# Fitting a minibinder to an antibiotic biosynthesis monooxygenase

The site on this target, an antibiotic biosynthesis monooxygenase from Pseudomonadota, mixes greasy side chains with lysine, arginine and aspartate. A binder had to cover the nonpolar surface without cutting those charges off from water or a partner. All structures and binding effects here were computed rather than measured, and may be mistaken.

Target sequence: MKKYHFLAFACKDIISSDHCLPATLARGGPPFRGKTVTVEYIRYVLNRHSGEELVAAYRVAAENLRAAPECLAYELTRCEEDPNSYVLRIRWTSTSDHLQKFRKGPHFPPFFAAIKPFVDEIAEMRHYADTGVAWQR

Starting binder, 83 residues: MKLEEAIQRFADEDYENGLTEEEVKDAFLHILYMAMGSHGTGPGPKEIFKNPEFYRELLETQKDPVRRKAIEIMLEVAEEAQQ

Co-folded model of the target and the binder:
């Protein structure tokens, strides 16, 4: 038996999902205007690991987020209605800084090493722009 | 070539080279992770796996030989998808 078949099935599920818009639909959006803050949401739907394992991994991984100046904030929350679902929310100085500085910088390898066991349990990963609708007590 | 066949080809070709399950898993989990969040305005993960430039950019900075091999195989998959 080829011991790598589970990787093929995991990748197939992600490729088959509609996590992102088709290229033609994505082309109609407004262009980015310089560096603007973005919020990244990474949704996990756990099926092989416990929530305690994910939380423990992110306590380690978060050290590398905190160390990166392009990371402005992070939080990991658990869905109360579906306890196997978690969302990591990260504020970045910009999408470009996330992809071109963090992912290419010295803090990404140890960050990735800490969360690597859970990558095939990620159901969604997207960036969201500020709309101006926000308030905090 | 389908993604399942590319992974299987990588596993088959490198089985005789003594790669561990962890090394193969690392290489493809890395590609998967990079694809899921790689665009600001570009295509989503499905179209990213078909985009040769995504893999060429990964190769510019990746130094690990096992990861480079997996990226190169996936580049072949993406180049075939463009034809």
């Amino acid at each position: 038996m080829k011991k790598y078949h589970f990787l093929a099935f995991a990748c197939k599920d992600i490729i088959s999902s509609d996590h992102c818009l088709p290229a033609t639909l994505a082309r109609g959006g407004p262009p980015f205007r310089g560096k603007t803050v973005t919020v990244e949401y990474i949704r996990y739907v756990l099926n092989r690991h416990s929530g305690e394992e994910l939380v423990a991994a992110y306590r380690v991984a978060a050290e590398n987020l905190r160390a990166a100046p392009e990371c402005l904030a992070y939080e990991l929350t658990r869905c109360e209605e579906d306890p196997n679902s978690y969302v990591l929310r990260i504020r970045w100085t910009s999408t470009s800084d996330h992809l071109q500085k963090f992912r290419k910088g010295p803090h990404f390898p140890p960050f990735f090493a800490a969360i690597k066991p859970f990558v095939d349990e990620i159901a969604e990963m997207r960036h969201y722009a500020d709309t101006g609708v926000a308030w905090q007590r | 070539m389908k993604l399942e066949e590319a992974i299987q080809r990588f596993a088959d070709e490198d089985y005789e080279n003594g790669l561990t399950e962890e090394e193969v898993k690392d290489a493809f989990l890395h590609i998967l992770y990079m694809a899921m969040g790689s665009h600001g305005t570009g295509p989503g993960p499905k179209e990213i796996f078909k985009n040769p430039e995504f893999y060429r950019e990964l190769l510019e900075t990746q130094k690990d030989p096992v990861r480079r091999k997996a990226i190169e195989i996936m580049l072949e998959v993406a180049e075939e998808a463009q034809q």

At the start, the binder's helix 1 lay along the target's N-terminal region, helix 2 reached across to target F108, F112 and V119, and helix 3 met target K104. Substitutions always refer to the binder, and each round was compared with the running best, initially this design.

## Round 1: H30F/G44N

In the model, H30F/G44N seemed inconsequential for binding. In helix 2, F30 touched target F112 just as histidine had. Loop residue G44 had grazed target C20 and L21, whereas asparagine found no lasting partner. The binder moved, losing the salt bridge from its E4 to target K12. Neither substitution was kept.

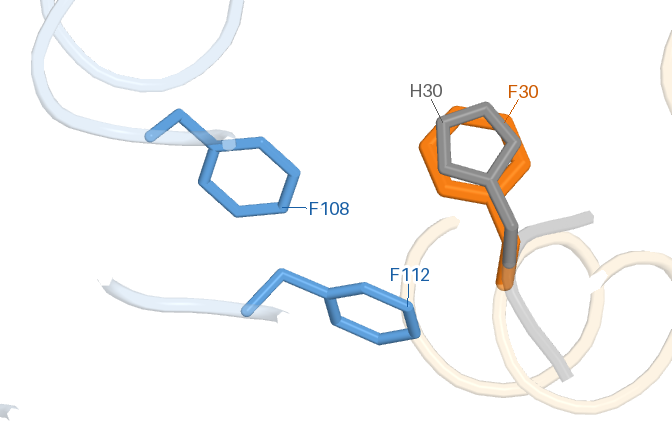
H30F beside target F108 and F112, with the old side chain gray, the new one orange and target residues blue. In every panel, a dashed line is a polar contact in that particular model; a bond that most other predictions lack is treated as absent in the text.

## Round 2: Y33H/G37S/E57D

Our calculations indicated that Y33H/G37S/E57D strongly disfavored complex formation. Y33, in helix 2, had nestled among target R103, F108, F112, I115, V119, I122 and M125, a largely nonpolar pocket that the smaller, more polar histidine would probably fill poorly. Loop residue G37 had skimmed target R103, and E57 had paired with target K104. The variant could not be placed reliably, leaving each substitution's share unknown.

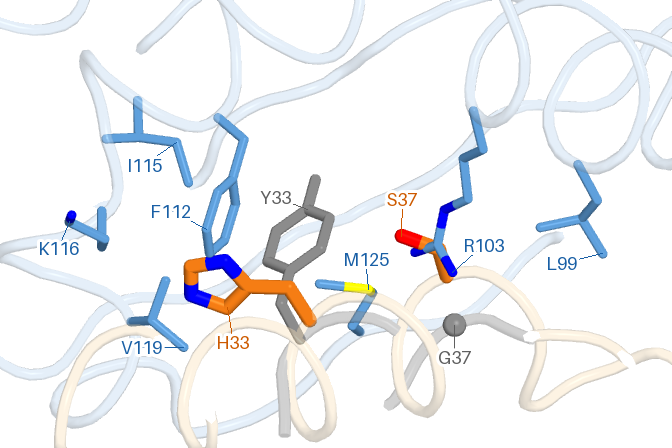
Y33H and G37S laid onto the earlier pose, near target R103, F112, V119 and M125.

## Round 3: V24I/M34D/G37S

For V24I/M34D/G37S, the predicted outcome was a large loss of affinity. In helix 2, V24 had touched target Y4, while M34 had rested against target R103 and F108, its backbone hydrogen-bonding to the arginine. No dependable complex emerged. Aspartate may have been too short and charged to lie against F108, although G37S was also present again.

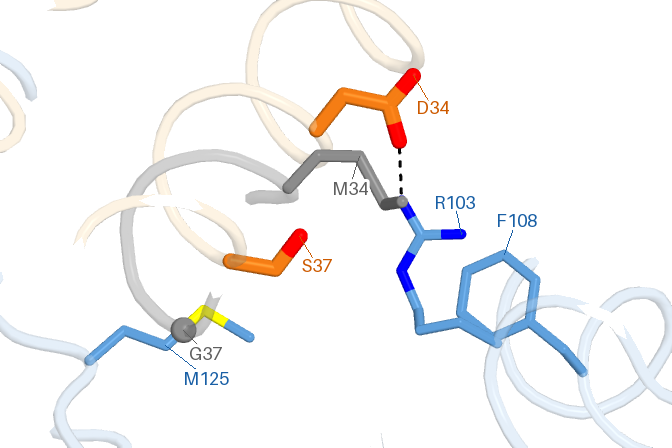
G37S and M34D with target R103, F108 and M125.

## Round 4: L3I/T20I

L3I/T20I appeared unfavorable to predicted binding. L3, in helix 1, had leaned on target C11 and I15, and loop residue T20 had brushed target Y4. The binder adopted a different pose in which neither isoleucine held a contact. Branching close to the backbone may have spoiled the fit at position 3.

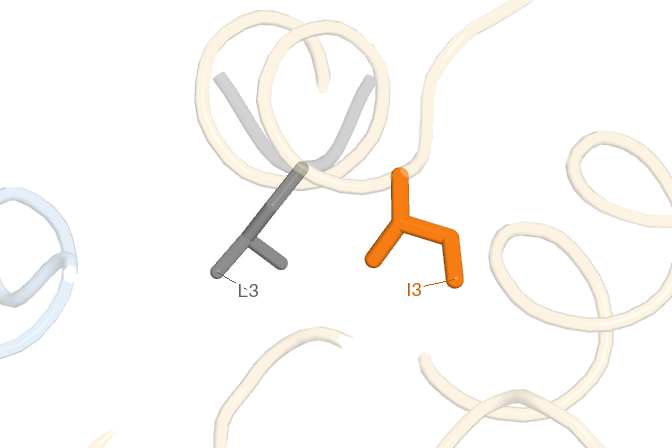
L3I with the old binder laid onto the new pose and no target residue close enough to draw.

## Round 5: H30F/G44N/V66K

Our calculations indicated that H30F/G44N/V66K favored complex formation, and it became the running best. F30 now reached target F108 as well as F112, an aromatic match, and helix 3 residues E57 and T61 settled against target K104. N44 stayed unengaged. Only V66K distinguished this variant from round 1, yet position 66, in helix 4, had no stable contact before or after. Its effect was presumably indirect, perhaps through fold or charge.

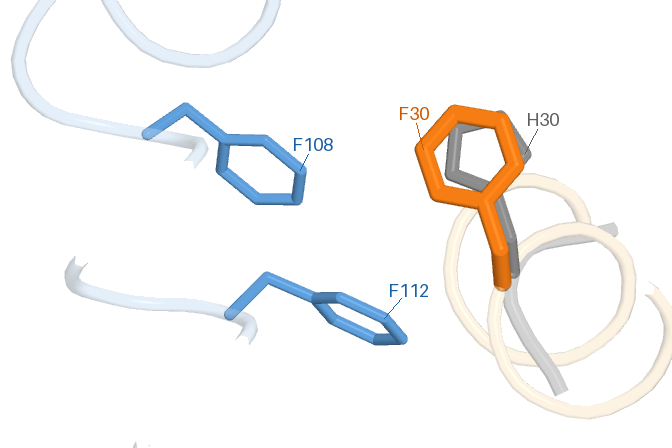
H30F with target F108 and F112.

## Round 6: I7F/E21V/Y33R

The predicted outcome of I7F/E21V/Y33R was a steep loss of affinity. I7, in helix 1, had touched target A8, while E21, in helix 2, had no regular partner. The variant yielded no trustworthy pose. Arginine at 33 was a plausible cause, since it would bring positive charge into a greasy pocket bordered by target R103.

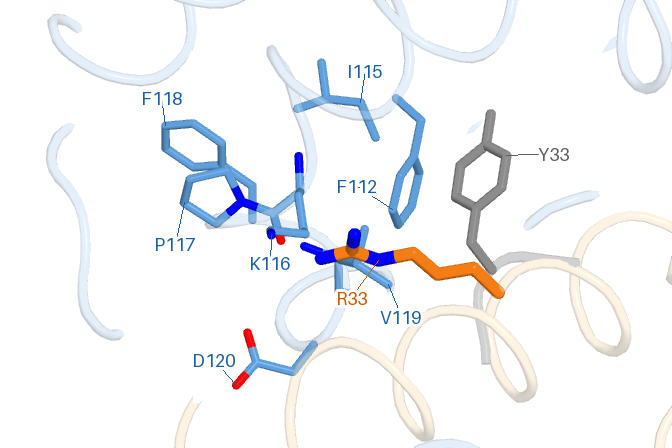
Y33R laid onto the earlier pose, near target F112, I115, K116 and V119.

## Round 7: F30V/E57N

When modelled in the running best, F30V/E57N seemed unfavorable to binding. The small valine kept target F112 but no longer reached F108. Neutral N57 gave up both the salt bridge and the packing that glutamate had made with target K104. Either loss could have accounted for the result.

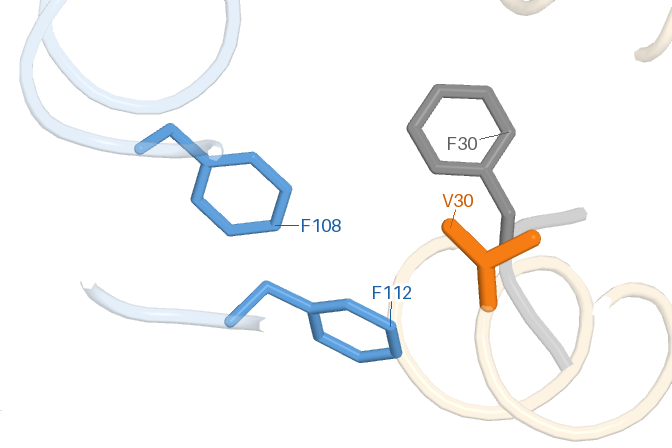
F30V with target F108 and F112.

## Round 8: L19N/Y33S/E57D

Calculations indicated that L19N/Y33S/E57D heavily disfavored complex formation, and the binder's position became uncertain. Loop residue L19 had not engaged the target, and D57 preserved the charge that had faced target K104. The likeliest cause was serine at 33, which would leave most of the tyrosine's pocket empty.

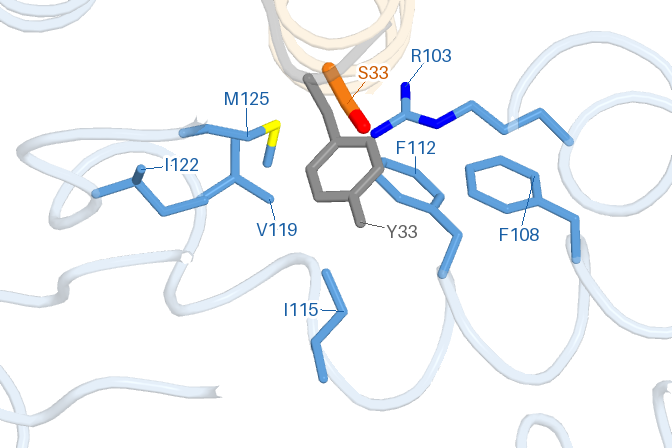
Y33S amid target R103, F108, F112, I115, V119, I122 and M125.

## Round 9: L29T/Y33K/K46R

For L29T/Y33K/K46R, the prediction was a large drop in affinity. L29, in helix 2, had covered target K116 and V119, and loop residue K46 had touched target I15. No credible pose was found. Threonine offered less nonpolar surface than leucine, and lysine replaced the pocket's ring with a charge, so neighboring hydrophobic contacts may have failed together.

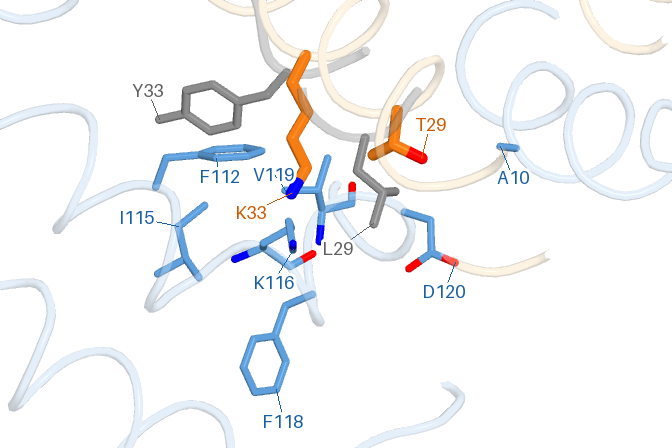
Y33K and L29T laid onto the earlier pose, near target A10, F112, K116 and V119.

## Round 10: A11G/L32Q/K46E

A11G/L32Q/K46E seemed to matter little for predicted binding and was not kept. In helix 2, Q32 retained leucine's contacts with target I14 and V119, and E46 still touched target I15 despite the reversed charge. The methylene groups of these polar side chains apparently sufficed. Position 11, in helix 1, remained unengaged, while binder F30 slipped off target F108.

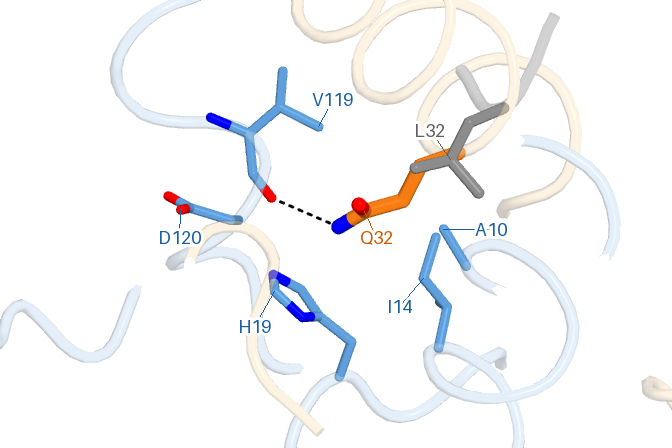
L32Q near target A10, I14 and V119.

## Round 11: Y33H/E60K

Our calculations indicated that Y33H/E60K strongly disfavored complex formation. H33 kept target F108, F112 and V119 and made a backbone hydrogen bond to R103, but lost I115, I122 and M125, suggesting an underfilled pocket. In helix 3, E60 had grazed target K104. Lysine there held no contact and may have repelled it.

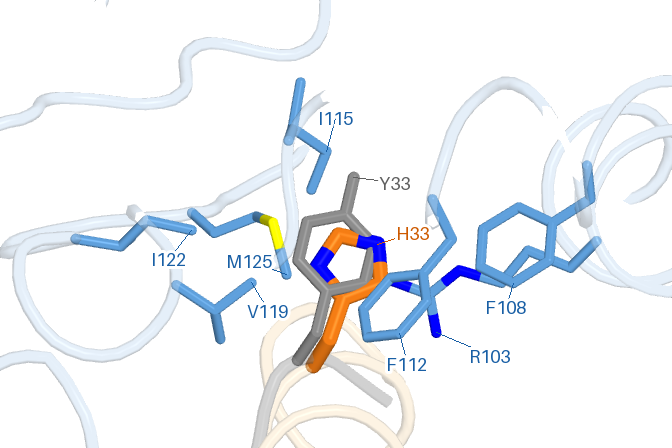
Y33H among target R103, F108, F112, I115, V119, I122 and M125.

## Round 12: I7L/D14A

For I7L/D14A, the predicted outcome was a gain of affinity, and both were carried forward. Helix 1 resettled: position 7 moved from target A8 to A10, while binder E4, Q8 and A11 picked up target C11, L7 and F6, respectively. Position 14 had no persistent contact in either form. Leucine and alanine both favor helices more than the residues they replaced, so the pair may have steadied helix 1.

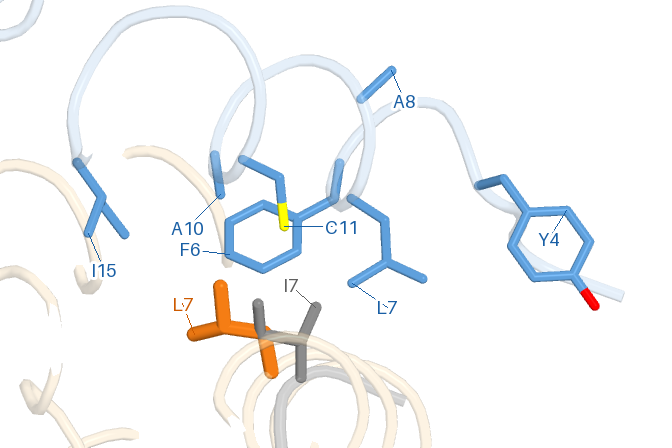
I7L near target F6, L7, A8, A10 and C11.

## Round 13: L7I/Y33F/T61D

Placed in the running best, L7I/Y33F/T61D appeared unfavorable to modelled binding. F33 retained the nonpolar pocket but lost target R103, hinting that tyrosine's hydroxyl was useful at the rim. However, the restored isoleucine also traded target A10 for L7 and C11 as helix 1's contacts rearranged, so the hydroxyl's role was not isolated. D61 touched target K104 as threonine had.

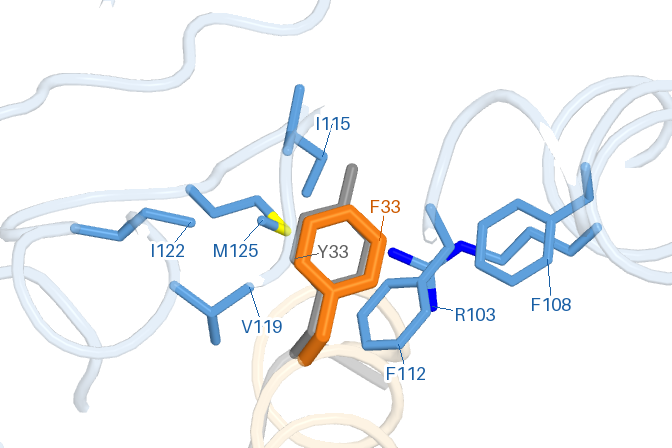
Y33F with target R103, F108, F112, I115, V119, I122 and M125.

## Round 14: G37T/G40M/K46N

Calculations indicated that the loop substitutions G37T/G40M/K46N disfavored complex formation. T37 gained a hydrogen bond to target R103 and pressed against M125. But M40 found no partner where glycine had skirted target P22 and A23, and N46 lost the salt bridge that lysine by then made with target D18. That loss, or strain from replacing flexible glycines, may have outweighed the new bond.

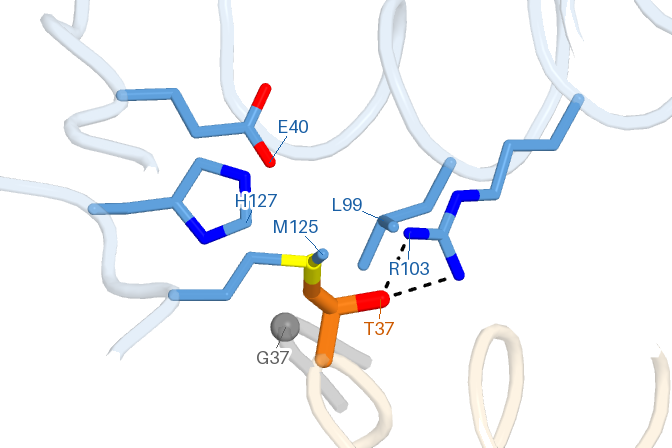
G37T near target L99, R103, M125 and H127.

## Round 15: L7V/Y15F/E57D

For L7V/Y15F/E57D, the prediction was essentially no change in affinity, so the running best stood. V7 kept target A10 and added target L7. At position 15, also in helix 1, phenylalanine lay against target Y4 and F6 where tyrosine had made only glancing contact. Binder F10 and A11 lost target F6, so contacts were apparently exchanged. The shorter D57 preserved the salt bridge to target K104.

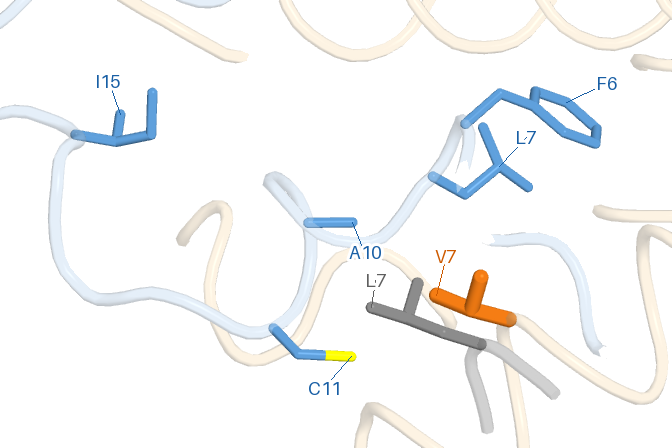
L7V near target F6, L7, A10 and C11.

## Round 16: Y15L/F30Q/M34I

Y15L/F30Q/M34I seemed highly unfavorable to predicted binding. L15 touched target Y4. Q30 retained target F112 but lost F108, while I34 kept F108 and the backbone hydrogen bond but no longer lay along target R103. Losing a ring and a long, flexible side chain probably loosened the packing around the Y33 pocket.

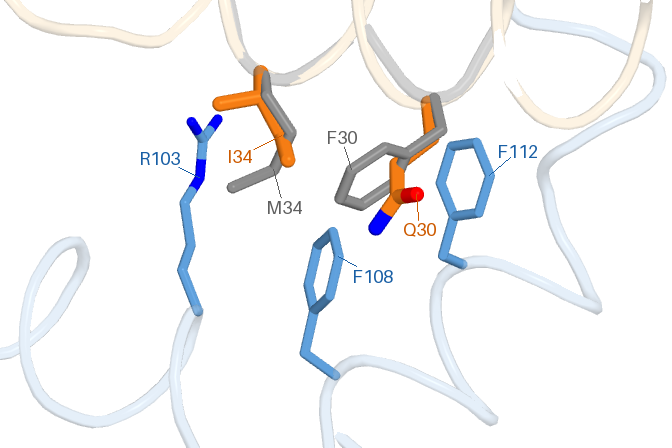
M34I and F30Q with target R103, F108 and F112.

## Round 17: Q8W/Y15W

Our calculations indicated that Q8W/Y15W was neutral toward complex formation, and it was not kept. W15 rested on target K3 and Y4, with a backbone hydrogen bond to the latter. W8 only grazed target A8, whereas glutamine had lain against target L7, and binder F10 and A11 lost target F6. The larger rings appeared merely to redistribute helix 1's contacts.

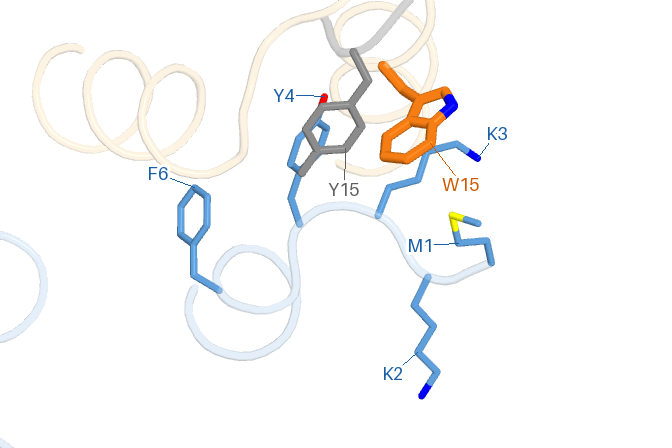
Y15W beside target K3, Y4 and F6.

## What this target wants from a binder

The best design came from round 12 and carried I7L, D14A, H30F, G44N and V66K. It was predicted to bind far better than the start, with a confidently modelled interface.

Final sequence: MKLEEALQRFADEAYENGLTEEEVKDAFLFILYMAMGSHGTGPNPKEIFKNPEFYRELLETQKDPKRRKAIEIMLEVAEEAQQ

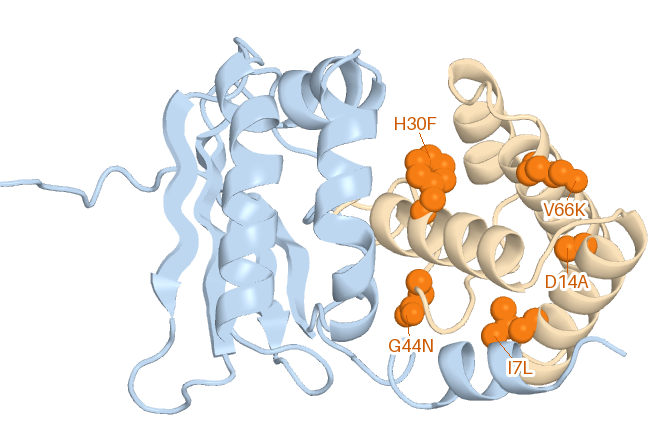
The final complex, with the target pale blue, the binder pale orange and side chains that differ from the start as orange spheres.

The predictions favored an interface centered on helix 2, with tyrosine at 33 filling the nonpolar pocket beside target R103. Every variant that replaced it fared worse, though all carried other substitutions. Around it, they favored phenylalanine at 30 against target F108 and F112, methionine at 34 along target R103, and leucine at 29 on target V119.

At the edges, they favored an acid at 57 facing target K104 and a small to medium aliphatic residue at 7 against target A10. K46 paired with target D18 in the final design, although an earlier one tolerated glutamate there, along with glutamine at 32. A14 and K66 accompanied predicted gains without direct contact.

The predictions argued against small, polar or charged replacements for Y33, against shrinking the side chains at 30 and 34, and more tentatively against replacing G37. Extra aromatic bulk on helix 1 brought no predicted benefit.